Q: The target is an ASCH domain-containing protein from a candidate-phylum bacterium, and the binder is a 66-residue minibinder. Residues are numbered along each chain as shown.
Target sequence: MTERRPQLKFLKDQVGFVLDGKKTLEPRPRSHQWIDRLSDAEEIELTYGPRFAAPKVFARAKIEGIEVRPFDTVTQKDLEQISRGWEDKTPEEFAQVHNEWYAKELAKGYPVVWVYFKVLETFED
Starting binder sequence: MTLREQVQREVRRNAGGAVLGESDEHLELNDRATPAQRRAAIRYLLAMIARGKIASFRFMFTPRNR

Predicted starting complex, target first:
């Protein structure tokens, strides 16, 4: 049975930062089942797309590692790897925004997983 | 025995890999771990977080020189 790669979905404005190699880190609250799939995988698919459309894969990336830690533990060094302008903001602002944005997932008890990745291959639209 | 040493023993016991630590609360595993060893280590570490024994963990799939 073919094993399927885990996926990370990005907003359209994040795609450029990933393709330029500026963004190499993404934190997301995820279920234990998703994290288990990630731990078995060497690669992850990076996708984008509108909320109500099927995601489009724009890149394949190597998973270099993961961390599990709350958004409140974010550092300025993390913000540099998250990119997308967060490198010019404070850790406190990042944590507040993300705790609010993901409130439903966090209320389910999902841990926040921080995925370190390196793009291996990009795909045309 | 420190918490890091206790966790390293359990990870090594379950996963069979070497643990490269940066602190008592953060762990780094070498790249010789199989996917099964990685999964076992991560499941153990998630359980340790759920039990309040550690605050966080870091699992790097490729070891780094210090």
């Amino acid at each position: 049975m073919t094993e399927r790669r885990p996926q990370l979905k990005f907003l359209k404005d994040q795609v450029g930062f990933v393709l330029d190699g500026k963004k190499t880190l993404e934190p997301r609250p995820r279920s234990h089942q998703w994290i288990d799939r990630l731990s078995d995988a060497e690669e992850i698919e990076l996708t984008y797309g509108p909320r109500f459309a099927a995601p489009k894969v724009f890149a394949r990336a190597k998973i270099e590692g993961i961390e599990v830690r709350p958004f409140d533990t974010v550092t300025q060094k993390d913000l540099e790897q998250i990119s997308r302008g967060w490198e010019d903001k404070t850790p406190e602002e990042f944590a507040q925004v993300h705790n609010e944005w993901y409130a439903k997932e966090l209320a389910k008890g999902y841990p926040v997983v921080w995925v370190y990745f390196k793009v291996l291959e990009t795909f045309e639209d | 025995m420190t918490l890091r040493e206790q966790v390293q023993r359990e990870v090594r016991r379950n996963a069979g890999g070497a643990v490269l630590g940066e602190s008592d609360e953060h762990l780094e595993l070498n790249d010789r771990a199989t996917p099964a060893q990685r999964r076992a280590a991560i499941r153990y570490l998630l359980a340790m977080i759920a039990r309040g024994k550690i605050a966080s963990f870091r699992f790097m799939f490729t070891p780094r020189n210090r």
Where does the binder sit?

A: Structures and rankings here all come from a prediction model; nothing has been measured in a lab. In the modelled complex, the binder's last strand pairs with the target strand running from Lys62 to Arg69. Binder Phe57, Phe59 and Phe61 make backbone hydrogen bonds to target Val68, Ile66 and Glu64. Binder helix 3 covers the target around Ile35 to Ala41. There, binder Arg39 and Arg43 form salt bridges with target Asp40 and Asp36, while binder Ile42, Leu46 and Ile49 pack on target Ser39, Ile66, Ile35 and Val68. On the strand, binder Arg58 forms a salt bridge with target Glu67.

Q: Round 1 is R38Y + L46F + F59R: two swaps on helix 3 and one on the pairing strand. What happens?

A: The trio ranks worse than the start, which remains the best design so far. Before the swaps, Arg38's side chain hydrogen-bonds to the backbone of target Ala41, Leu46 packs on target Ile35, and Phe59 pairs with target Ile66 through its backbone. The model gives no trustworthy pose for the variant, so the new contacts are unknown. Bulk at 46 and charge at 59 may both fit poorly, but the swaps can't be separated.

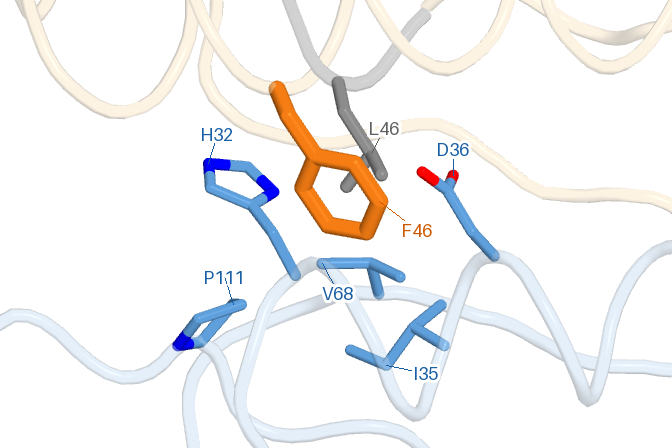
Close-up of L46F, with the old side chain in gray, the new one in orange and target residues, including His32, Ile35 and Val68, in blue. Dashes in these pictures mark polar contacts in a single prediction; the text follows the consensus of the predictions, so the two can differ.

Q: Round 2 is R38I + F57Y + F61N, again from the start. Position 61 lies in the loop just after the strand. How does it fare?

A: It scores below the best design so far, so the start stands. Phe57 packs on target Ile66 and Val68, and Phe61 on target Ile63, Glu64 and Gly65. No reliable pose shows what replaces those contacts. One likely cost is at 61, where asparagine is smaller and more polar than phenylalanine, though the blame could be shared with the other two swaps.

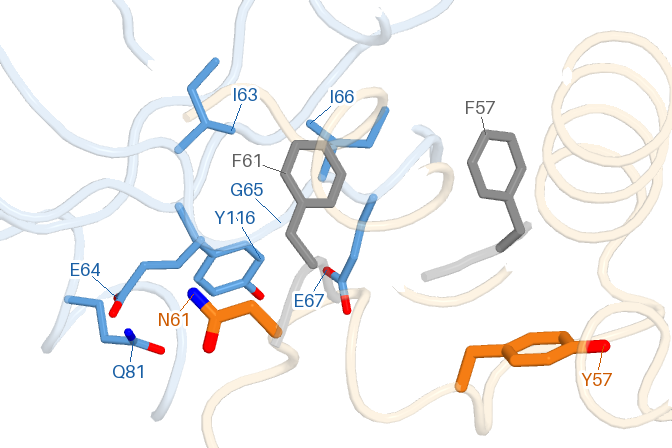
Close-up of F57Y and F61N laid onto the earlier design's pose, with target Ile63, Glu64, Gly65 and Ile66 among the residues drawn.

Q: Round 3 is R58K + F59H + F61V. It keeps a positive charge at 58 and changes two aromatic residues. What is the verdict?

A: Predicted binding is probably weaker, a less certain call than the previous two, and the start is kept. In the start, Arg58 bridges to target Glu67, Phe59 pairs with target Ile66, and Phe61 packs on the strand at target Ile63 to Gly65. The variant's pose is too uncertain to read. Valine offers less surface than phenylalanine, which may matter at 61, but this round doesn't isolate it.

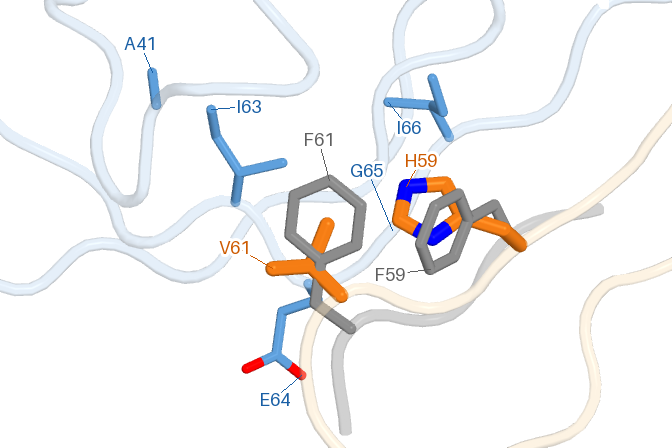
Close-up of F59H and F61V, with target Ala41, Ile63, Glu64, Gly65 and Ile66 drawn.

Q: Round 4 is S56Q + F57Y + F61Y. Two phenylalanines become tyrosines, and Ser56, at the start of the strand, becomes a longer polar residue. Does it help?

A: No, the predicted effect is negative, and the start holds. Ser56 packs on target Arg69, while Phe57 and Phe61 pack along the target strand. Tyrosine keeps the aromatic ring but adds a polar hydroxyl, which may sit badly among hydrophobic contacts. With no dependable pose, that remains a guess, and glutamine at 56 could equally be at fault.

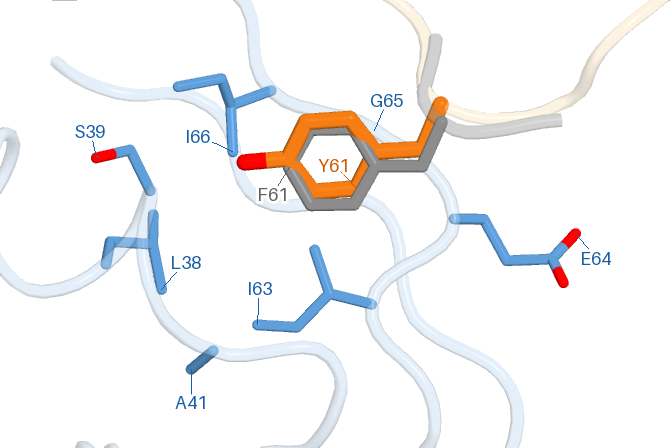
Close-up of F61Y, with target Leu38, Ser39, Ile63, Glu64 and Gly65 among the residues drawn.

Q: Round 5 is a single swap, I49W. Ile49 is on helix 3 and packs on target Val68. What does the larger ring do?

A: It ranks about level with the start, so the best design so far doesn't change. Trp49 still packs on target Val68 and also reaches target Pro111, while binder Arg39 gains packing on target Ser39. The extra contacts bring no predicted gain. The site seems to tolerate a large hydrophobic side chain without rewarding it.

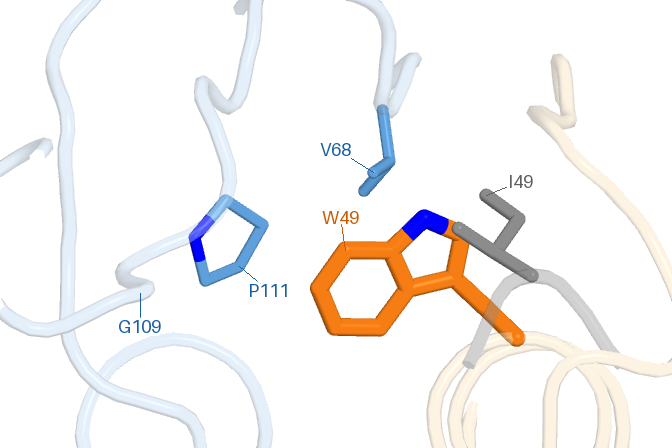
Close-up of I49W, with target Val68, Gly109 and Pro111 drawn.

Q: Round 6 is L29S. Leu29 is on helix 2 and has no steady contact with the target. Does such a swap register at all?

A: It does: L29S ranks better than the start and becomes the best design so far, so Ser29 is carried forward. Neither leucine nor serine at 29 steadily touches the target. Elsewhere, binder Phe61 gains packing on target Ser39, while binder Met60 loses its packing on target Gly65. That mixed exchange doesn't explain the improvement.

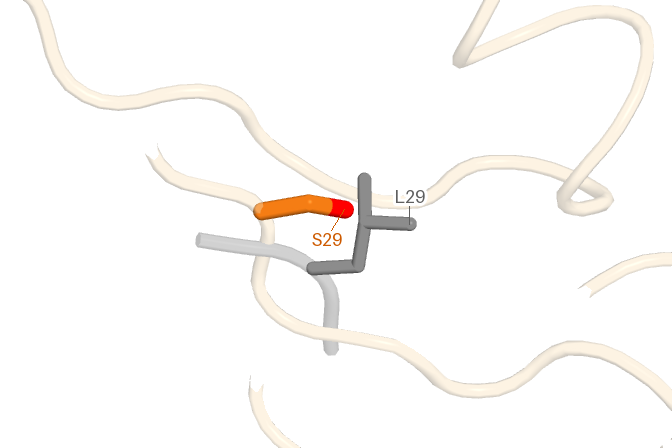
Close-up of L29S, where no target residue is close enough to be drawn.

Q: Round 7 adds N65D to the Ser29 design. Asn65 is in the tail, next to the last residue. What does a negative charge do there?

A: Nothing noticeable: the variant scores on a par with the best design so far, and Asn65 stays. Neither asparagine nor aspartate makes a steady contact with the target, which fits the flat result.

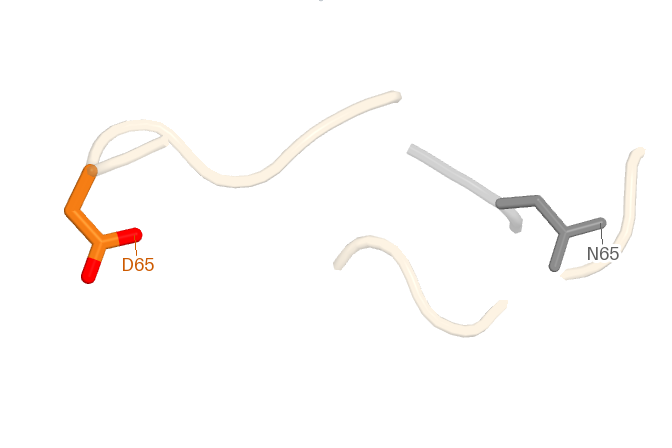
Close-up of N65D, with the old binder laid onto the new pose and no target residue close enough to be drawn.

Q: Round 8 is I42V + F57R + F59L. It trims a helix 3 side chain and changes two strand residues. How does it rank?

A: Far worse, so the Ser29 design stands. Ile42 packs on target Ser39 and Ile66, Phe57 packs on target Val68, and both phenylalanines pair with the target strand through their backbones. The variant has no pose worth reading. Replacing hydrophobic Phe57 with a charged arginine is a plausible cause, but the three swaps came together.

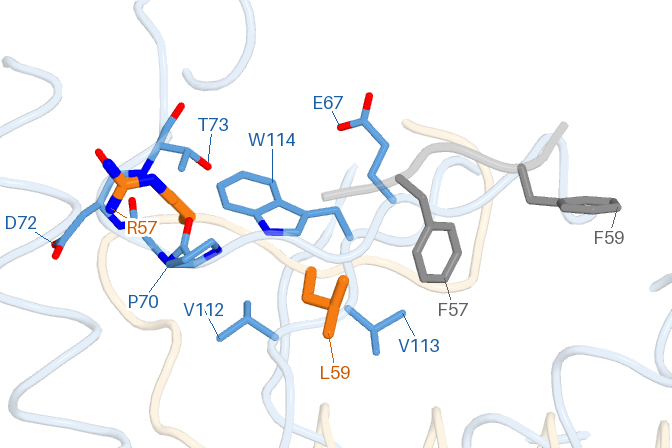
Close-up of F57R and F59L laid onto the earlier design's pose, with target Glu67, Pro70, Phe71 and Trp114 among the residues drawn.

Q: Round 9 is I49V + R58N + F61L: a smaller helix residue, a lost charge, and an aliphatic side chain for an aromatic one. And the result?

A: Predicted binding is much weaker, and the Ser29 design remains the one to beat. It has Ile49 on target Val68, Arg58 bridging to target Glu67, and Phe61 packing on target Ser39, Ile63, Gly65 and Ile66. The model isn't sure where the variant sits. Asparagine can't form the salt bridge, which may account for part of the drop; the rest can't be assigned.

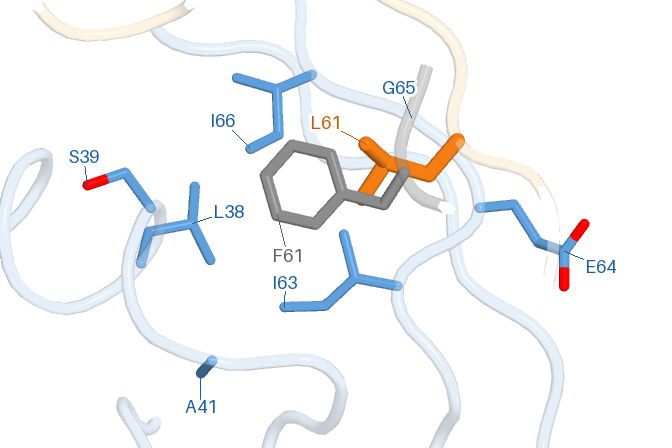
Close-up of F61L, with target Leu38, Ser39, Ile63, Glu64 and Ile66 among the residues drawn.

Q: Round 10 takes position 58 by itself: R58W. Can an aromatic ring stand in for the arginine?

A: Not according to the predictions: it ranks far worse, and Arg58 stays. Arg58 packs on target Glu67 and forms a salt bridge with it. Tryptophan is large but uncharged, so losing the partner for that acid is the likely cost. The variant's own contacts can't be read with confidence, but here the drop belongs to one swap.

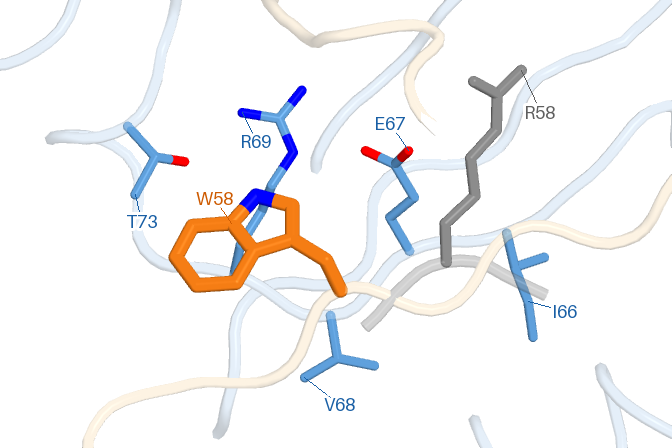
Close-up of R58W, with target Ile66, Glu67, Val68, Arg69 and Thr73 drawn.

Q: Round 11 asks a similar question on helix 3 with R39Y. Arg39 packs on target Asp36, Ser39 and Asp40, and bridges to Asp40. What does tyrosine do?

A: It scores far below the best design so far, which keeps Arg39. Tyrosine has no positive charge to offer target Asp40, and that probably hurts in such an acidic patch. No firm pose shows what Tyr39 touches instead, but again a single swap carries the whole effect.

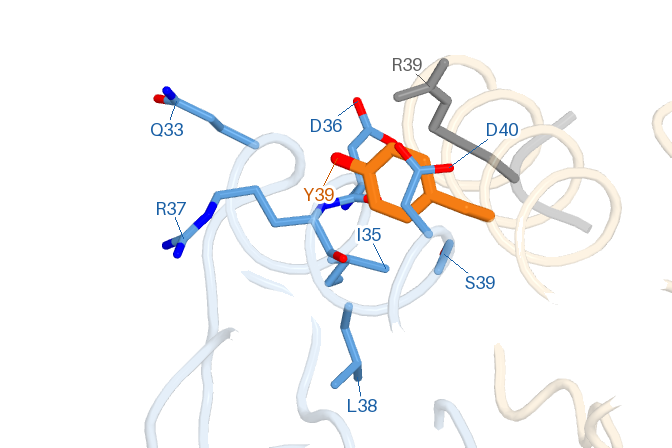
Close-up of R39Y laid onto the earlier design's pose, with target Asp36, Leu38, Ser39 and Asp40 among the residues drawn.

Q: Round 12 is G21L + E25D + E28R, on the Ser29 design. Gly21 is on strand 1, and the two glutamates are on helix 2. None steadily touches the target. What changes?

A: The predicted effect is positive and large, so all three swaps join Ser29 in the new best design so far. None of the new side chains steadily touches the target either. Binder Phe57 gains packing on target Ile66, and binder Met60 regains target Gly65. Binder Arg38, though, loses its hydrogen bonds to the backbone of target Ser39 and Ala41 and its salt bridge with target Glu42. These shifts don't clearly explain so large a gain, and no single swap can claim it.

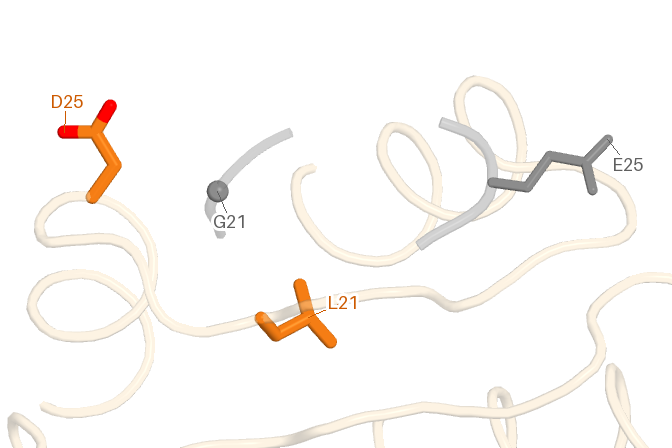
Close-up of G21L and E25D, with the old binder laid onto the new pose and no target residue close enough to be drawn.

Q: Round 13 is R38N + I49K + F59A on that new design. Arg38 now barely meets target Ser39. Does this trio hold up?

A: It ranks far worse, and the round 12 design stays in place. Ile49 packs on target Val68, and Phe59 pairs with target Ile66 through its backbone. Lysine puts a charge where a hydrophobic side chain met valine, a likely problem. The pose is unreliable, however, and the other two swaps may contribute.

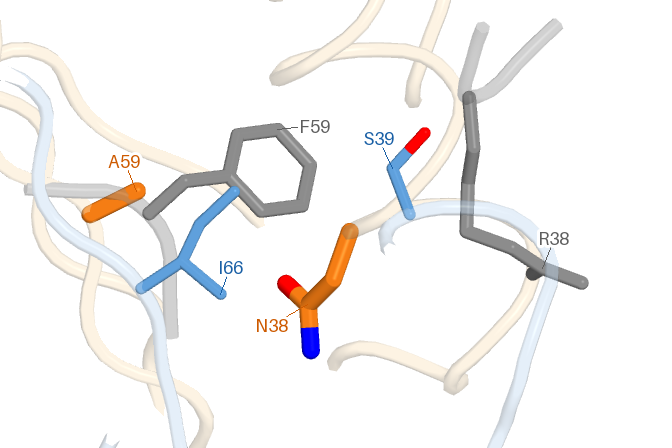
Close-up of R38N and F59A, with target Ser39 and Ile66 drawn.

Q: Round 14 returns to position 39 with R39N, a smaller polar residue. Can hydrogen bonds replace the charge?

A: Not fully: predicted binding is weaker, so Arg39 is kept. Asn39 does hydrogen-bond to target Asp36 and Ser39 and still packs on target Asp40, and binder Arg43 gains packing on target Asp36. The salt bridge with target Asp40 is gone, though. Its loss probably outweighs the new polar contacts.

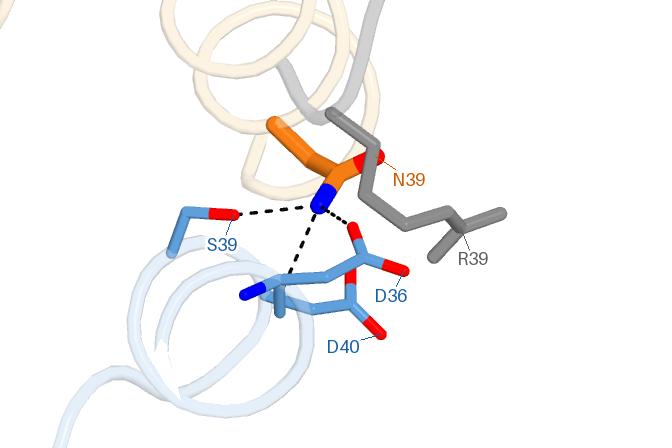
Close-up of R39N, with target Asp36, Ser39 and Asp40 drawn.

Q: Round 15 is F61Y alone, adding just a hydroxyl to the ring. Does position 61 accept it?

A: The variant ranks worse, leaving Phe61 in place. Tyr61 keeps the packing on target Ile63, Glu64 and Gly65 and the backbone pairing with Glu64, and it adds a hydrogen bond to the backbone of target Leu38. Binder Arg38 also recovers contacts with target Ser39 and Glu42. Against that, binder Thr62 loses its backbone pairing with target Glu64, which may be part of the cost. More contacts do not mean a better ranking here.

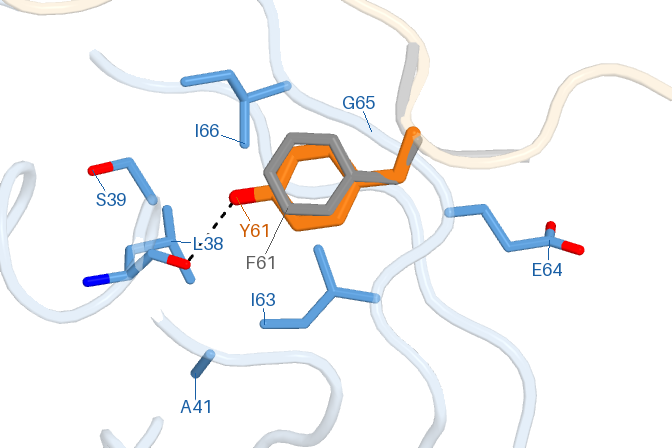
Close-up of F61Y, with target Leu38, Ser39, Ile63, Glu64 and Gly65 among the residues drawn.

Q: Round 16 is R39M + L46I + R64H. It puts a hydrophobic residue at 39, reshapes Leu46, and changes Arg64 in the tail loop. Where does it land?

A: Far below the best design so far, which is unchanged. Met39 packs on target Ile35, Leu38 and Ser39 but loses the salt bridge with Asp40. Ile46 keeps target Ile35 and Val68 but drops His32, and His64 loses Arg64's light touch on target Gln81 and Tyr116. The missing charge at 39 is the likeliest cost, though the swaps aren't separated.

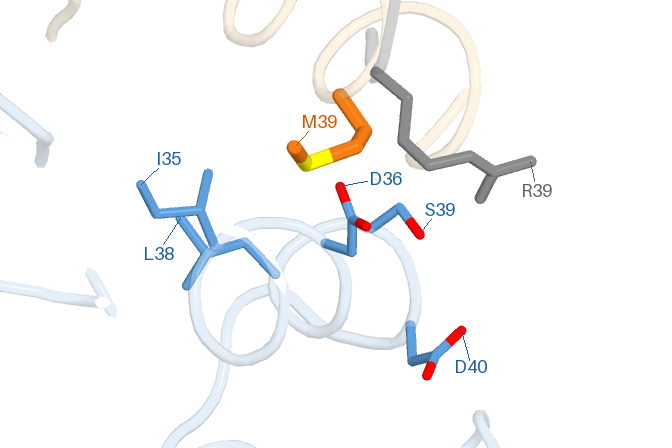
Close-up of R39M, with target Ile35, Asp36, Leu38, Ser39 and Asp40 drawn.

Q: Round 17 is R64A, which removes that long tail side chain on its own. Does so light a contact matter?

A: It seems to: the variant scores below the round 12 design, so Arg64 stays. Ala64 has no steady contact with the target, whereas Arg64 grazes Gln81 and Tyr116. Binder Arg38 regains a hydrogen bond to the backbone of target Ser39, but that doesn't rescue the ranking. Alanine is simply too short to replace arginine's reach, a modest clue rather than a full explanation.

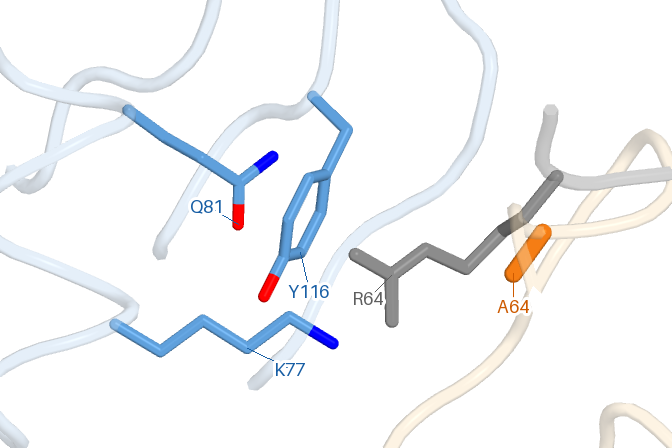
Close-up of R64A, with target Lys77, Gln81 and Tyr116 drawn.

Q: Round 18 is L46V + F57W + M60R: a smaller helix residue, a bigger ring, and a charge on the strand. What is the outcome?

A: The predicted effect is strongly negative, and nothing is carried forward. Leu46 packs on target His32, Ile35 and Val68, Phe57 on target Ile66 and Val68, and Met60 on target Gly65. The variant's pose can't be trusted. Valine probably covers less of the target than leucine, but any of the three swaps could be responsible.

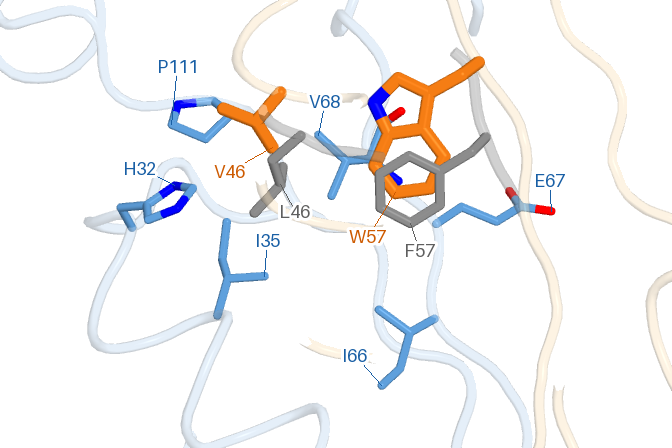
Close-up of L46V and F57W, with target His32, Ile35, Ile66 and Val68 among the residues drawn.

Q: Round 19 is R38D + R58A + F61S. It removes two positive charges and a large ring. How does the complex respond?

A: It ranks far worse, and the binder shifts on the target. Ala58 has only a backbone hydrogen bond to target Val68 in place of the salt bridge with Glu67, and Ser61 has no steady contact. Binder Leu46 and Ile49 lose target Val68, and Phe57 loses Ile66. Losing both the charge at 58 and the ring at 61 probably loosens the fit, though their shares are unknown.

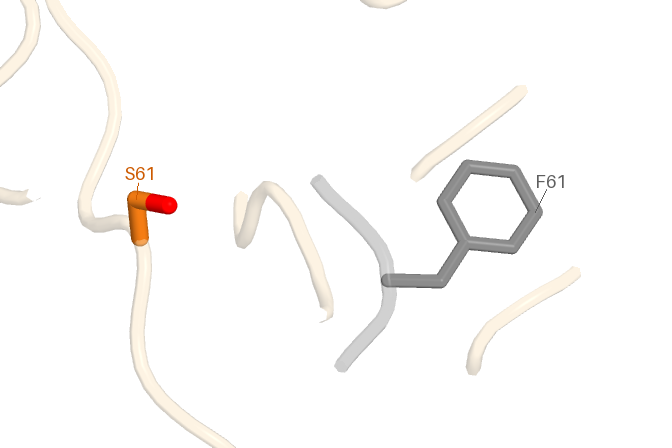
Close-up of F61S, with the old binder laid onto the new pose and no target residue close enough to be drawn.

Q: Which design stands as the overall best?

A: The round 12 design, which carries L29S + G21L + E25D + E28R and ranks far better than the start, with a confidently predicted interface.
Final binder sequence: MTLREQVQREVRRNAGGAVLLESDDHLRSNDRATPAQRRAAIRYLLAMIARGKIASFRFMFTPRNR

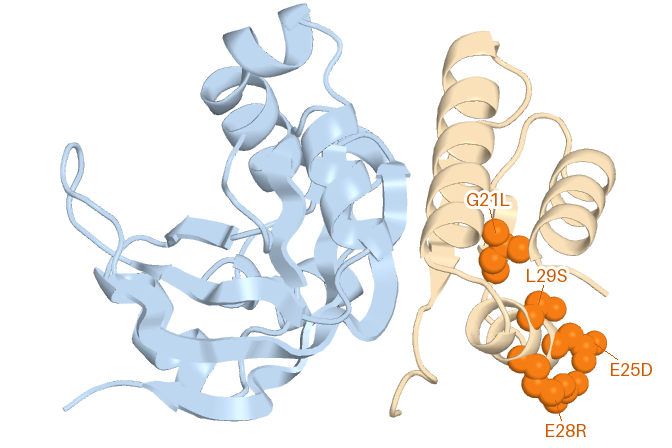
The whole final complex, with the target in pale blue, the binder in pale orange and the side chains that differ from the start as orange spheres.

Q: What does this target want from a binder?

A: The predictions favor arginine at two binder positions. Arg39 answers target Asp40: tyrosine and asparagine each rank worse alone, and methionine does within a trio. Arg58 answers target Glu67: tryptophan alone is far worse, and trios with lysine, asparagine or alanine also fall, the lysine one less certainly.

Phenylalanine is favored at 61, against target Ile63 to Gly65. Tyrosine alone ranks worse, as do groups containing asparagine, valine, leucine, serine or tyrosine. Arg64 also appears worth keeping, since alanine alone costs something.

Elsewhere the evidence is softer. Ile42, Leu46 and Phe57 supply hydrophobic packing, and Phe59 supplies backbone pairing, but their replacements were tried only in groups, all of which ranked worse or probably worse. Ile49 tolerates tryptophan, while valine and lysine appear only in failing trios. Arg38, Ser56 and Met60 were never tested alone, and Arg43, facing target Asp36, was never changed.

So the predictions advise against giving up the charges that meet the target's acids, or the ring at 61, even when a replacement forms new contacts. They also favor looking beyond the interface: both improvements came from residues without steady target contact, for reasons the contacts leave open.